# Nanobody variants against a Streptomyces acyl carrier protein

The target was an acyl carrier protein from Streptomyces: MTVPTVPTREEIVAQLAEILHEVAGVVPAEVTEEKSLVEELDVDSLAMAEVIVVAEERFGIELPEEEMKDMRTVLDIVIRVEKRAAS

The starting nanobody, numbered sequentially along its chain, was: QVQLVESGGGLVQPGGSLRLSCAASGITSGYPFMGWYRQAPGKQRELVARSYTSSRTKYADSVKGRFTISRDNDKSTVYLQMNSLKPEDTAVYYCNIKEFPPGSFEGTDSWGQGTQVTVSS

Folding the sequences together gives this model.
């Protein structure tokens, strides 16, 4: 089965949960859209950079490094992935 | 204050190799992002290679397979190995380091003075 070029939001969240687990040891079941990356999931800047790089690879998109400061919640990443994947 | 000293540039023939070095001092964060950018005359500065973690790097498409970024954390030094150089690689190459305060995803950039790389037959 080929991976769709434009994933659903549910697929994005599921893949982000896997990435967060691999990179930062986050329990996948705790990853939901509203979760704060720093305050609730304990993601620091080094881990976040790795999450972004892995997400770029998995989704075939570019996520500019300067936008990292605007990604407070999981949803903030999801929206950017959706926007760039639909382009 | 972070200070960056680049070295290793020069004039080489097409197909040649160069190794750039950037030694950093004054780093206060535990693991800064490090990278190389380049700027040719009349063009905007572009990313060449970026090191985020010990295992995560990013390269411009134009240099993939020819350039390799590496870092020596003990010496606070980042390197760029440039193989199979082409005339279009001619540019001033700049070292960049980005540091993050605790609990923040907003980093502060420091830049080197640049080192000239010229690829000419």
């Amino acid at each position: 089965m080929t991976v769709p070029t434009v994933p659903t939001r549910e697929e994005i969240v599921a893949q982000l949960a896997e990435i967060l687990h691999e990179v930062a040891g986050v329990v996948p079941a705790e990853v939901t859209e509203e979760k704060s990356l720093v305050e609730e999931l304990d993601v620091d800047s080094l881990a976040m950079a790795e999450v972004i790089v892995v997400a770029e690879e998995r989704f075939g998109i570019e996520l500019p490094e300067e936008e990292m400061k605007d990604m407070r919640t999981v949803l903030d990443i999801v929206i950017r992935v959706e926007k760039r994947a639909a382009s | 204050q972070v200070q960056l000293v680049e070295s290793g540039g020069g004039l080489v023939q097409p197909g040649g190799s160069l190794r750039l070095s950037c030694a950093a001092s004054g780093i206060t964060s535990g693991y800064p992002f490090m990278g190389w950018y380049r700027q040719a005359p009349g063009k905007q500065r572009e990313l060449v290679a970026r090191s985020y973690t010990s295992s995560r790097t990013k390269y411009a498409d134009s240099v993939k397979g020819r350039f390799t970024i590496s870092r020596d954390n003990d010496k606070s030094t980042v390197y760029l190995q440039m193989n199979s150089l082409k005339p279009e690689d001619t540019a001033v190459y700049y070292c960049n380091i980005k540091e993050f305060p605790p609990g923040s995803f907003e980093g502060t950039d420091s830049w080197g003075q640049g080192t000239q790389v010229t690829v000419s037959s």

All structures and binding effects described here were predicted by computation, and none was measured in a laboratory.

## The CDR2 and CDR3 contacts

The first candidate, Y52→I + S104→G + F105→L, was predicted to bind far more weakly than the starting design. In the starting binder, Y52 of CDR2 lay against the target's A49, V53 and E65. In CDR3, S104 only grazed the target's S45, while F105 nestled among L37, V38, D44, S45, M48 and M68. The candidate had no reliable docked position. Replacing both rings with smaller side chains may have left too little nonpolar contact, but the three changes could not be judged separately.

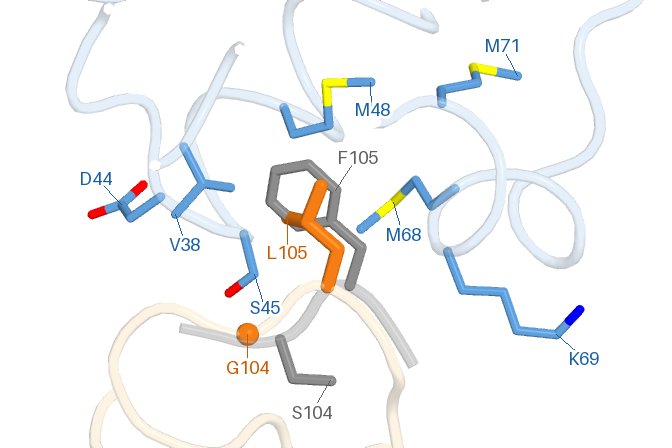
F105→L and S104→G near the target's V38, S45, M48 and M68, with old side chains in gray, new ones in orange and target residues in blue. Throughout, dashed lines are the polar contacts of just the one model drawn; a bond that most other predictions lack is treated as absent in the text.

R50→Q + K58→Q + S104→T likely disfavored complex formation, and strongly so. The binder's R50 and K58, both in CDR2, had formed salt bridges with the target's E65 and E56, respectively. Glutamine can donate hydrogen bonds but has no charge to offer a carboxylate. Losing those pairs was a plausible cause, although position 104 also changed and no dependable model of the complex emerged.

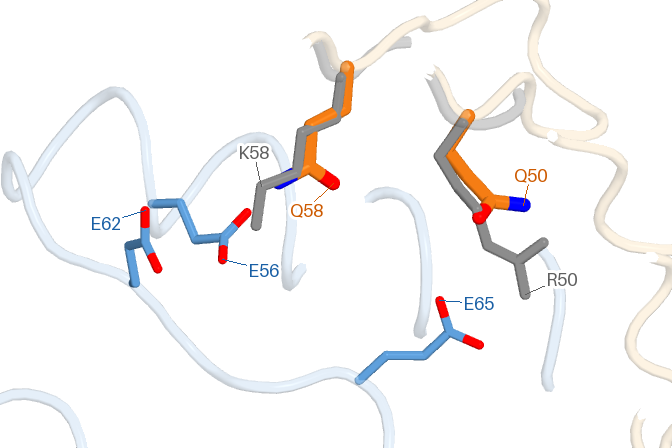
K58→Q and R50→Q, laid onto the earlier design's pose, with the target's E56, E62 and E65.

With F100→N in CDR3, the binder's hold was expected to loosen. The phenylalanine had rested on the target's S45 and M68, whereas asparagine hydrogen-bonded to S45 and touched L46. The binder shifted, gaining contacts such as a hydrogen bond from T53 to the target's E50, but its F33 left the target's E65 and M68, and its Y31 left L46. The new polar contacts apparently did not make up for a ring against methionine.

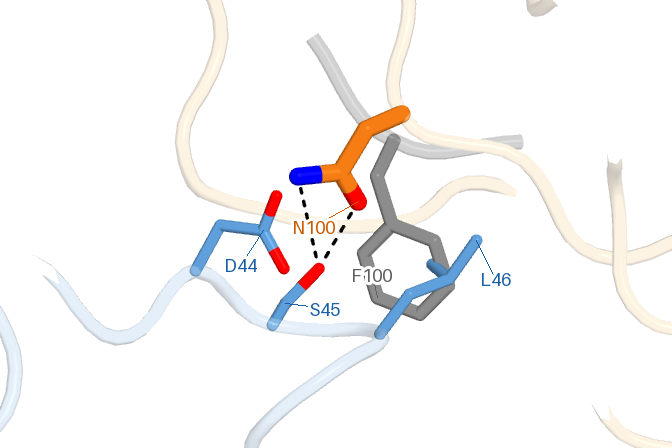
F100→N with the target's D44, S45 and L46, the old binder laid onto the new pose.

## CDR1 and its surroundings

The G30→S change enhanced predicted affinity, and this candidate became the working design. Glycine at this CDR1 position had made no lasting contact, but serine reached the target's L46. The binder's P32 also settled against L46 and A49, and its S54 hydrogen-bonded to the target's E50. In exchange, the binder's Y31 and T53 drew back from L46, and F33 from M68. Serine allows fewer backbone conformations than glycine, so it may have helped by reshaping the loop as well as by touching the target.

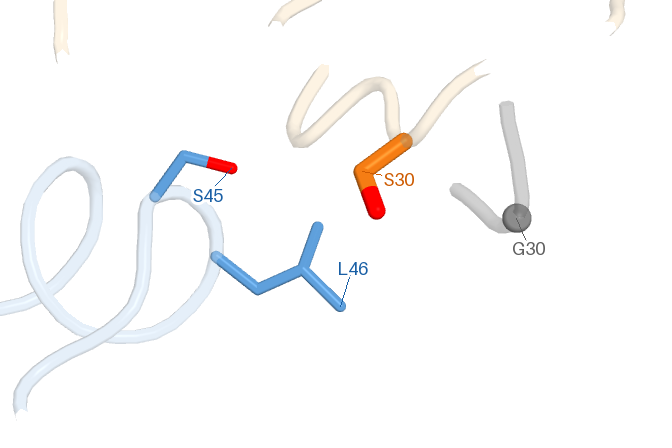
G30→S beside the target's S45 and L46.

For Y31→L + S104→T + E106→D, the computed effect on binding was unfavorable. The changed positions behaved much as before: binder residue 31 skimmed the target's L46, 104 skimmed S45, and 106 stayed against K69. Elsewhere, the binder's F33 regained the target's M68 and its R56 lay against E50, but S30 and P32 lost their recently acquired contacts with L46 and A49. That suggested a disturbed CDR1, without identifying the change responsible.

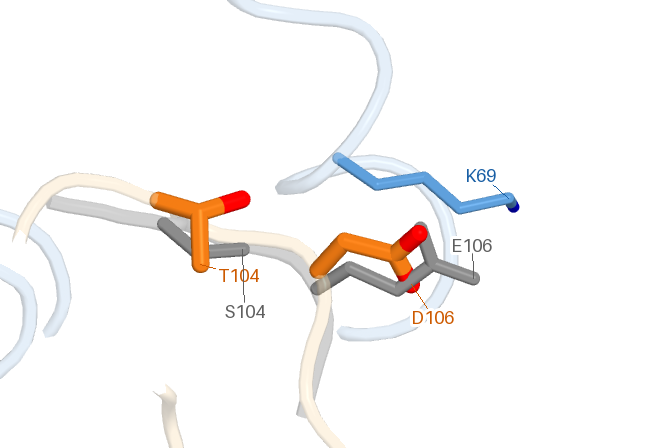
E106→D and S104→T, shown with the target's K69.

Compared with the working design, S30→G + R56→Y + K98→R produced much looser binding in the model. This undid the serine's earlier gain and altered two basic residues of the binder. R56 in CDR2 had bridged to the target's E50 and E57 while lying on V54, and K98 in CDR3 had paired with E65. Tyrosine cannot form salt bridges, and arginine keeps lysine's charge in a bulkier shape. With no credible placement of the binder, the cost could not be apportioned.

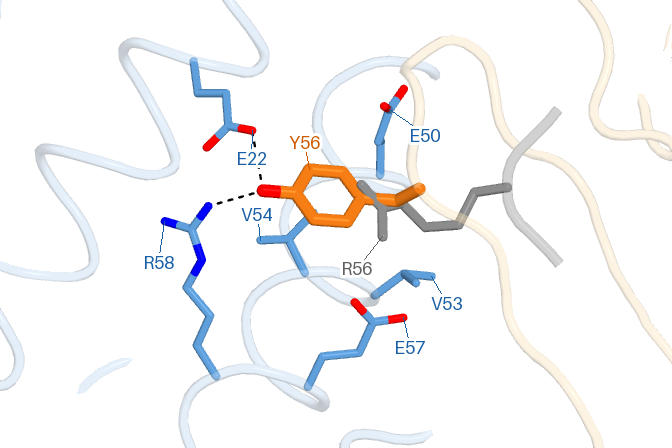
R56→Y with the surrounding target residues, including E50, V53, V54 and E57.

The interaction made by the Y31→L candidate was predicted to lose a great deal of strength. The binder's tyrosine had only brushed the target's L46, yet with leucine there was no trustworthy binding position at all. So slight a contact did not explain the result, and the ring may instead have supported the loop's shape. It was also unclear why this change fared worse alone than alongside S104→T + E106→D.

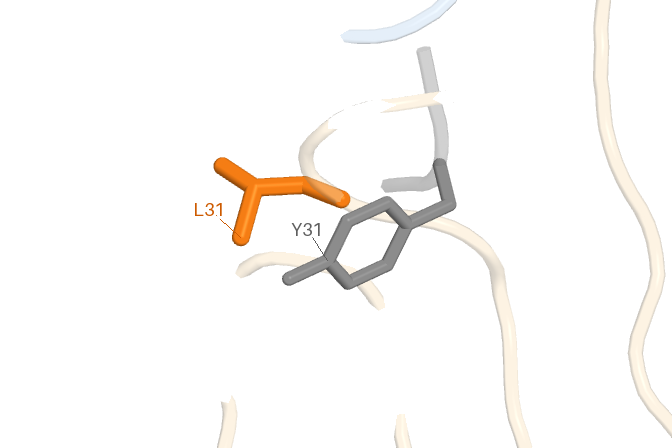
Y31→L, with no target residue close enough to be drawn.

P32→Y + F33→L + P101→A likely favored complex formation, and all three changes joined S30 in the working design. The binder's P32 had lain against the target's L46 and A49, but tyrosine only grazed L46. Binder residue 33 moved from A49 and E65 onto L46, a natural partner for another leucine. Position 101 in CDR3 had no persistent contact before or after. The binder's Y31 now rested on the target's D44 and L46, while S30 left L46 and F105 gave up V43 and D44. A better seating of CDR1 around L46 was a reasonable interpretation, though no single change could claim the gain.

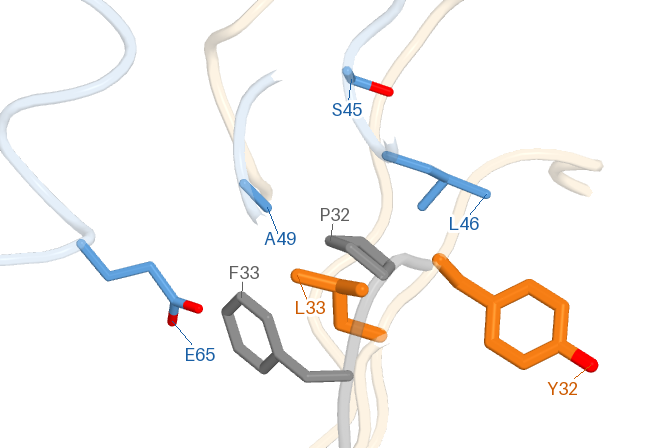
F33→L and P32→Y with the target's S45, L46, A49 and E65.

## The patches around the target's V53 and M68

Once Y52→R was present, the binder's grip was expected to slacken greatly. The tyrosine had covered the target's A49 and V53; arginine left both and lay against E50 without forming a salt bridge. The backbone hydrogen bond between the binder's F105 and the target's K69 also disappeared. Acidic as this target is, that nonpolar patch seemed to want a ring more than another positive charge.

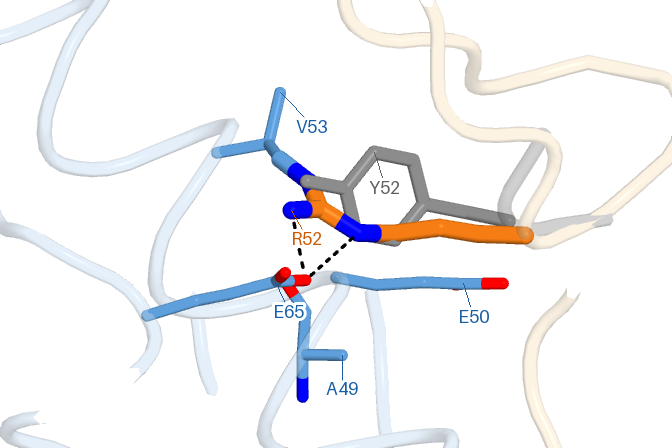
Y52→R among the target's A49, E50, V53 and E65.

The F105→Q change sharply reduced predicted affinity. The binder's phenylalanine had contacted the target's L37, V38, S45, M48 and M68, with its backbone bonded to K69. Glutamine kept only V38 and M68, and a new hydrogen bond from the binder's Y52 to the target's E65 did not rescue the candidate. A polar amide was presumably a poor filling for a pocket lined largely with leucine, valine and methionine.

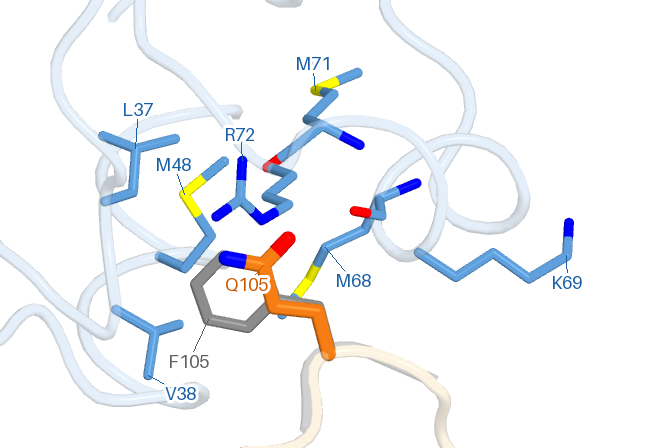
F105→Q near the target's L37, V38, M48, M68 and K69.

The calculated effect of Y31→R + F105→D + E106→K was strongly unfavorable. The binder's R31 formed a salt bridge with the target's D44 and retained L46. However, D105 abandoned the pocket and K106 left the target's K69, each merely skimming S45. The binder's F100 moved from the target's M68 to L46, and its R56 lost the salt bridge to E50, despite a few new contacts nearby. Burying aspartate is costly and lysines repel one another, so either CDR3 change could have masked any benefit from the arginine.

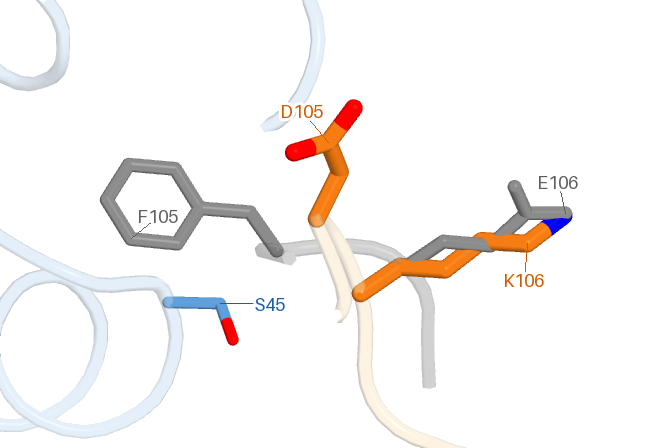
F105→D and E106→K with the target's S45, the old binder laid onto the new pose.

Relative to the working design, Y32→P + G103→D + F105→W gave far weaker modelled binding. The binder's Y32 had only lightly touched the target's L46, as had G103 in CDR3 with V38, while F105 occupied the pocket. No convincing complex was obtained. Tryptophan may have been too large, aspartate may have strained a turn that relied on glycine, or the restored proline may have unsettled CDR1.

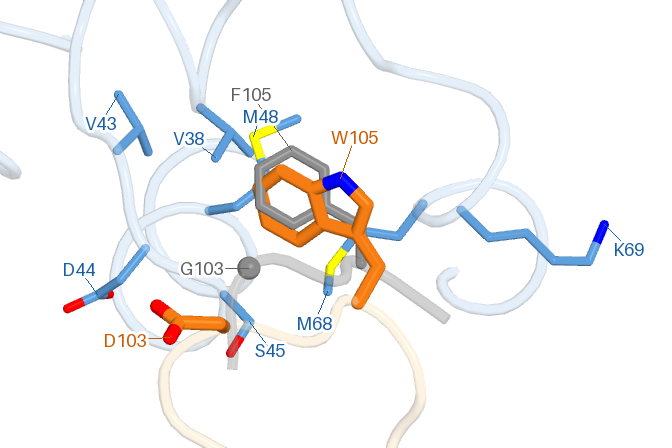
F105→W and G103→D near the target's V38, D44, S45, M48 and M68.

## The contacts with the target's D44, K69 and E65

The predicted interaction of the Y31→H + Y32→P + Y52→P candidate lost much of the working design's strength. In the binder, H31 kept the target's L46 but not D44, P32 made no stable contact, and P52 kept V53 but not A49. L33 slid from the target's L46 to A49, and closer contact of the binder's R50 and K58 with their glutamate partners did not compensate. Proline at 52 offered less surface and could have distorted CDR2, but its effect was entangled with the CDR1 changes.

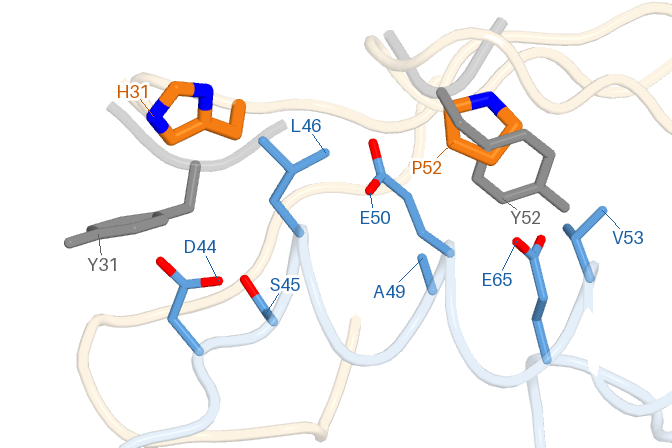
Y52→P and Y31→H with target residues including D44, L46, A49 and V53.

Y31→H alone likely left complex formation about unaffected, and the working design kept its tyrosine. Histidine preserved the contacts with the target's D44 and L46 and added a hydrogen bond to D44, so another flat, polar ring appeared to serve. This pointed to the prolines as the likelier problem in the previous candidate. The backbone bond from the binder's F105 to the target's K69 was lost here too, suggesting that its loss alone had not accounted for the Y52→R result.

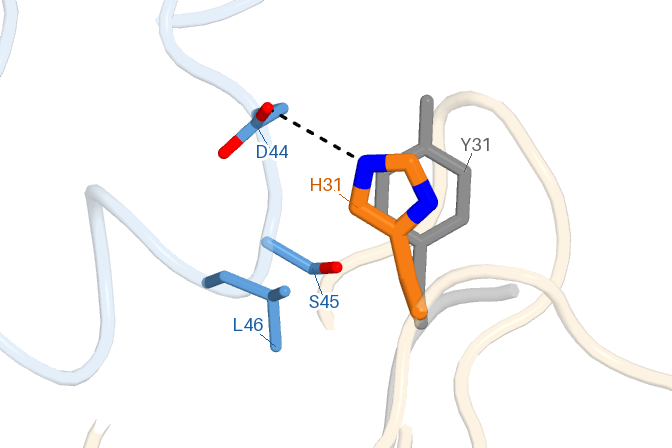
Y31→H beside the target's D44, S45 and L46.

With E106→D in place, the binder's hold was expected to stay about the same, and the change was not carried forward. Aspartate lay against the target's K69 just as glutamate had. Keeping the negative charge while shortening the side chain by one carbon seemed to matter little beside a flexible lysine.

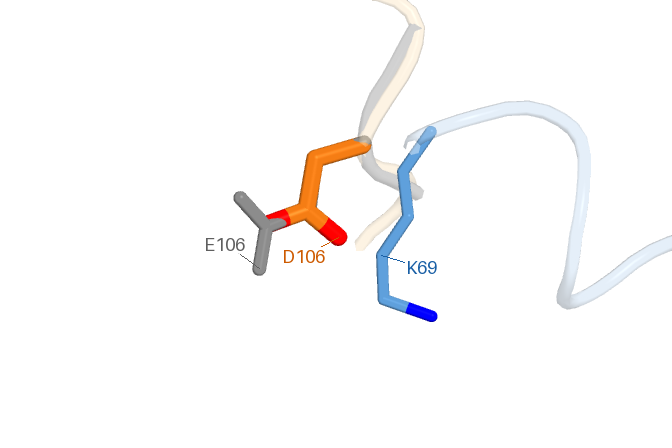
E106→D next to the target's K69.

The R50→N change greatly reduced computed affinity. The binder's arginine had formed a salt bridge with the target's E65, which the short, neutral asparagine scarcely reached. This single change supported what the earlier candidate containing R50→Q had only suggested: the position probably needed both length and positive charge.

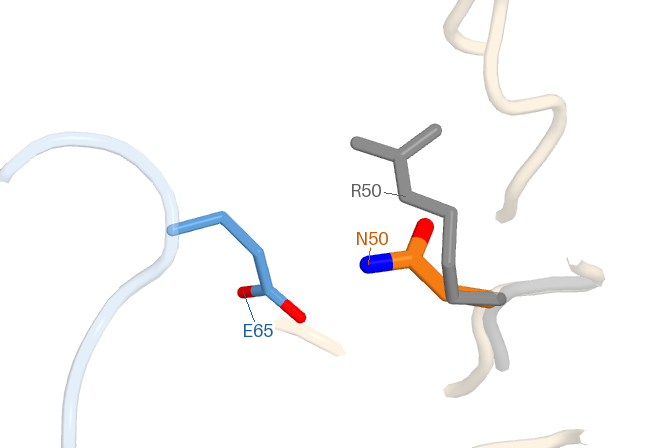
R50→N with the target's E65.

## The interface as a whole

The best design carried G30→S + P32→Y + F33→L + P101→A. It was predicted to bind far better than the starting nanobody, with a confidently modelled interface.

Its sequence was: QVQLVESGGGLVQPGGSLRLSCAASGITSSYYLMGWYRQAPGKQRELVARSYTSSRTKYADSVKGRFTISRDNDKSTVYLQMNSLKPEDTAVYYCNIKEFAPGSFEGTDSWGQGTQVTVSS

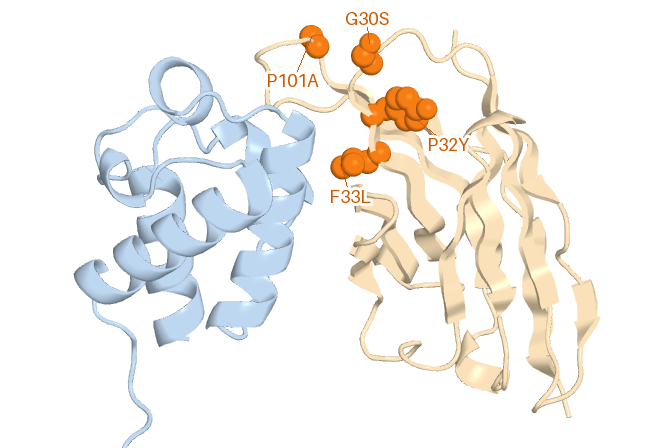
The final complex, with the target in pale blue, the binder in pale orange and side chains that differ from the start as orange spheres.

The predictions favored a binder with aromatic rings on the target's nonpolar patches and basic side chains on the neighboring glutamates. Single changes supported F105 in the pocket formed by the target's L37, V38, M48 and M68, F100 against S45 and M68, Y52 over A49 and V53, and R50 paired with E65. The binder's R56, K58 and K98 met the target's E50, E56 and E65, respectively, but were changed only in combinations, so their individual worth was less certain.

Around the target's D44 and L46, the predictions favored tyrosine or histidine at binder position 31, in a CDR1 carrying S30, Y32 and L33. Serine improved on glycine when tested alone, whereas Y32 and L33 arrived together with A101. Either acidic residue served at 106, beside the target's K69. The changes to avoid, by these predictions, were polar or charged replacements for the rings at 52, 100 and 105, leucine at 31, and loss of the charge at 50. A new hydrogen bond or salt bridge did not rescue any candidate that gave up one of those three rings.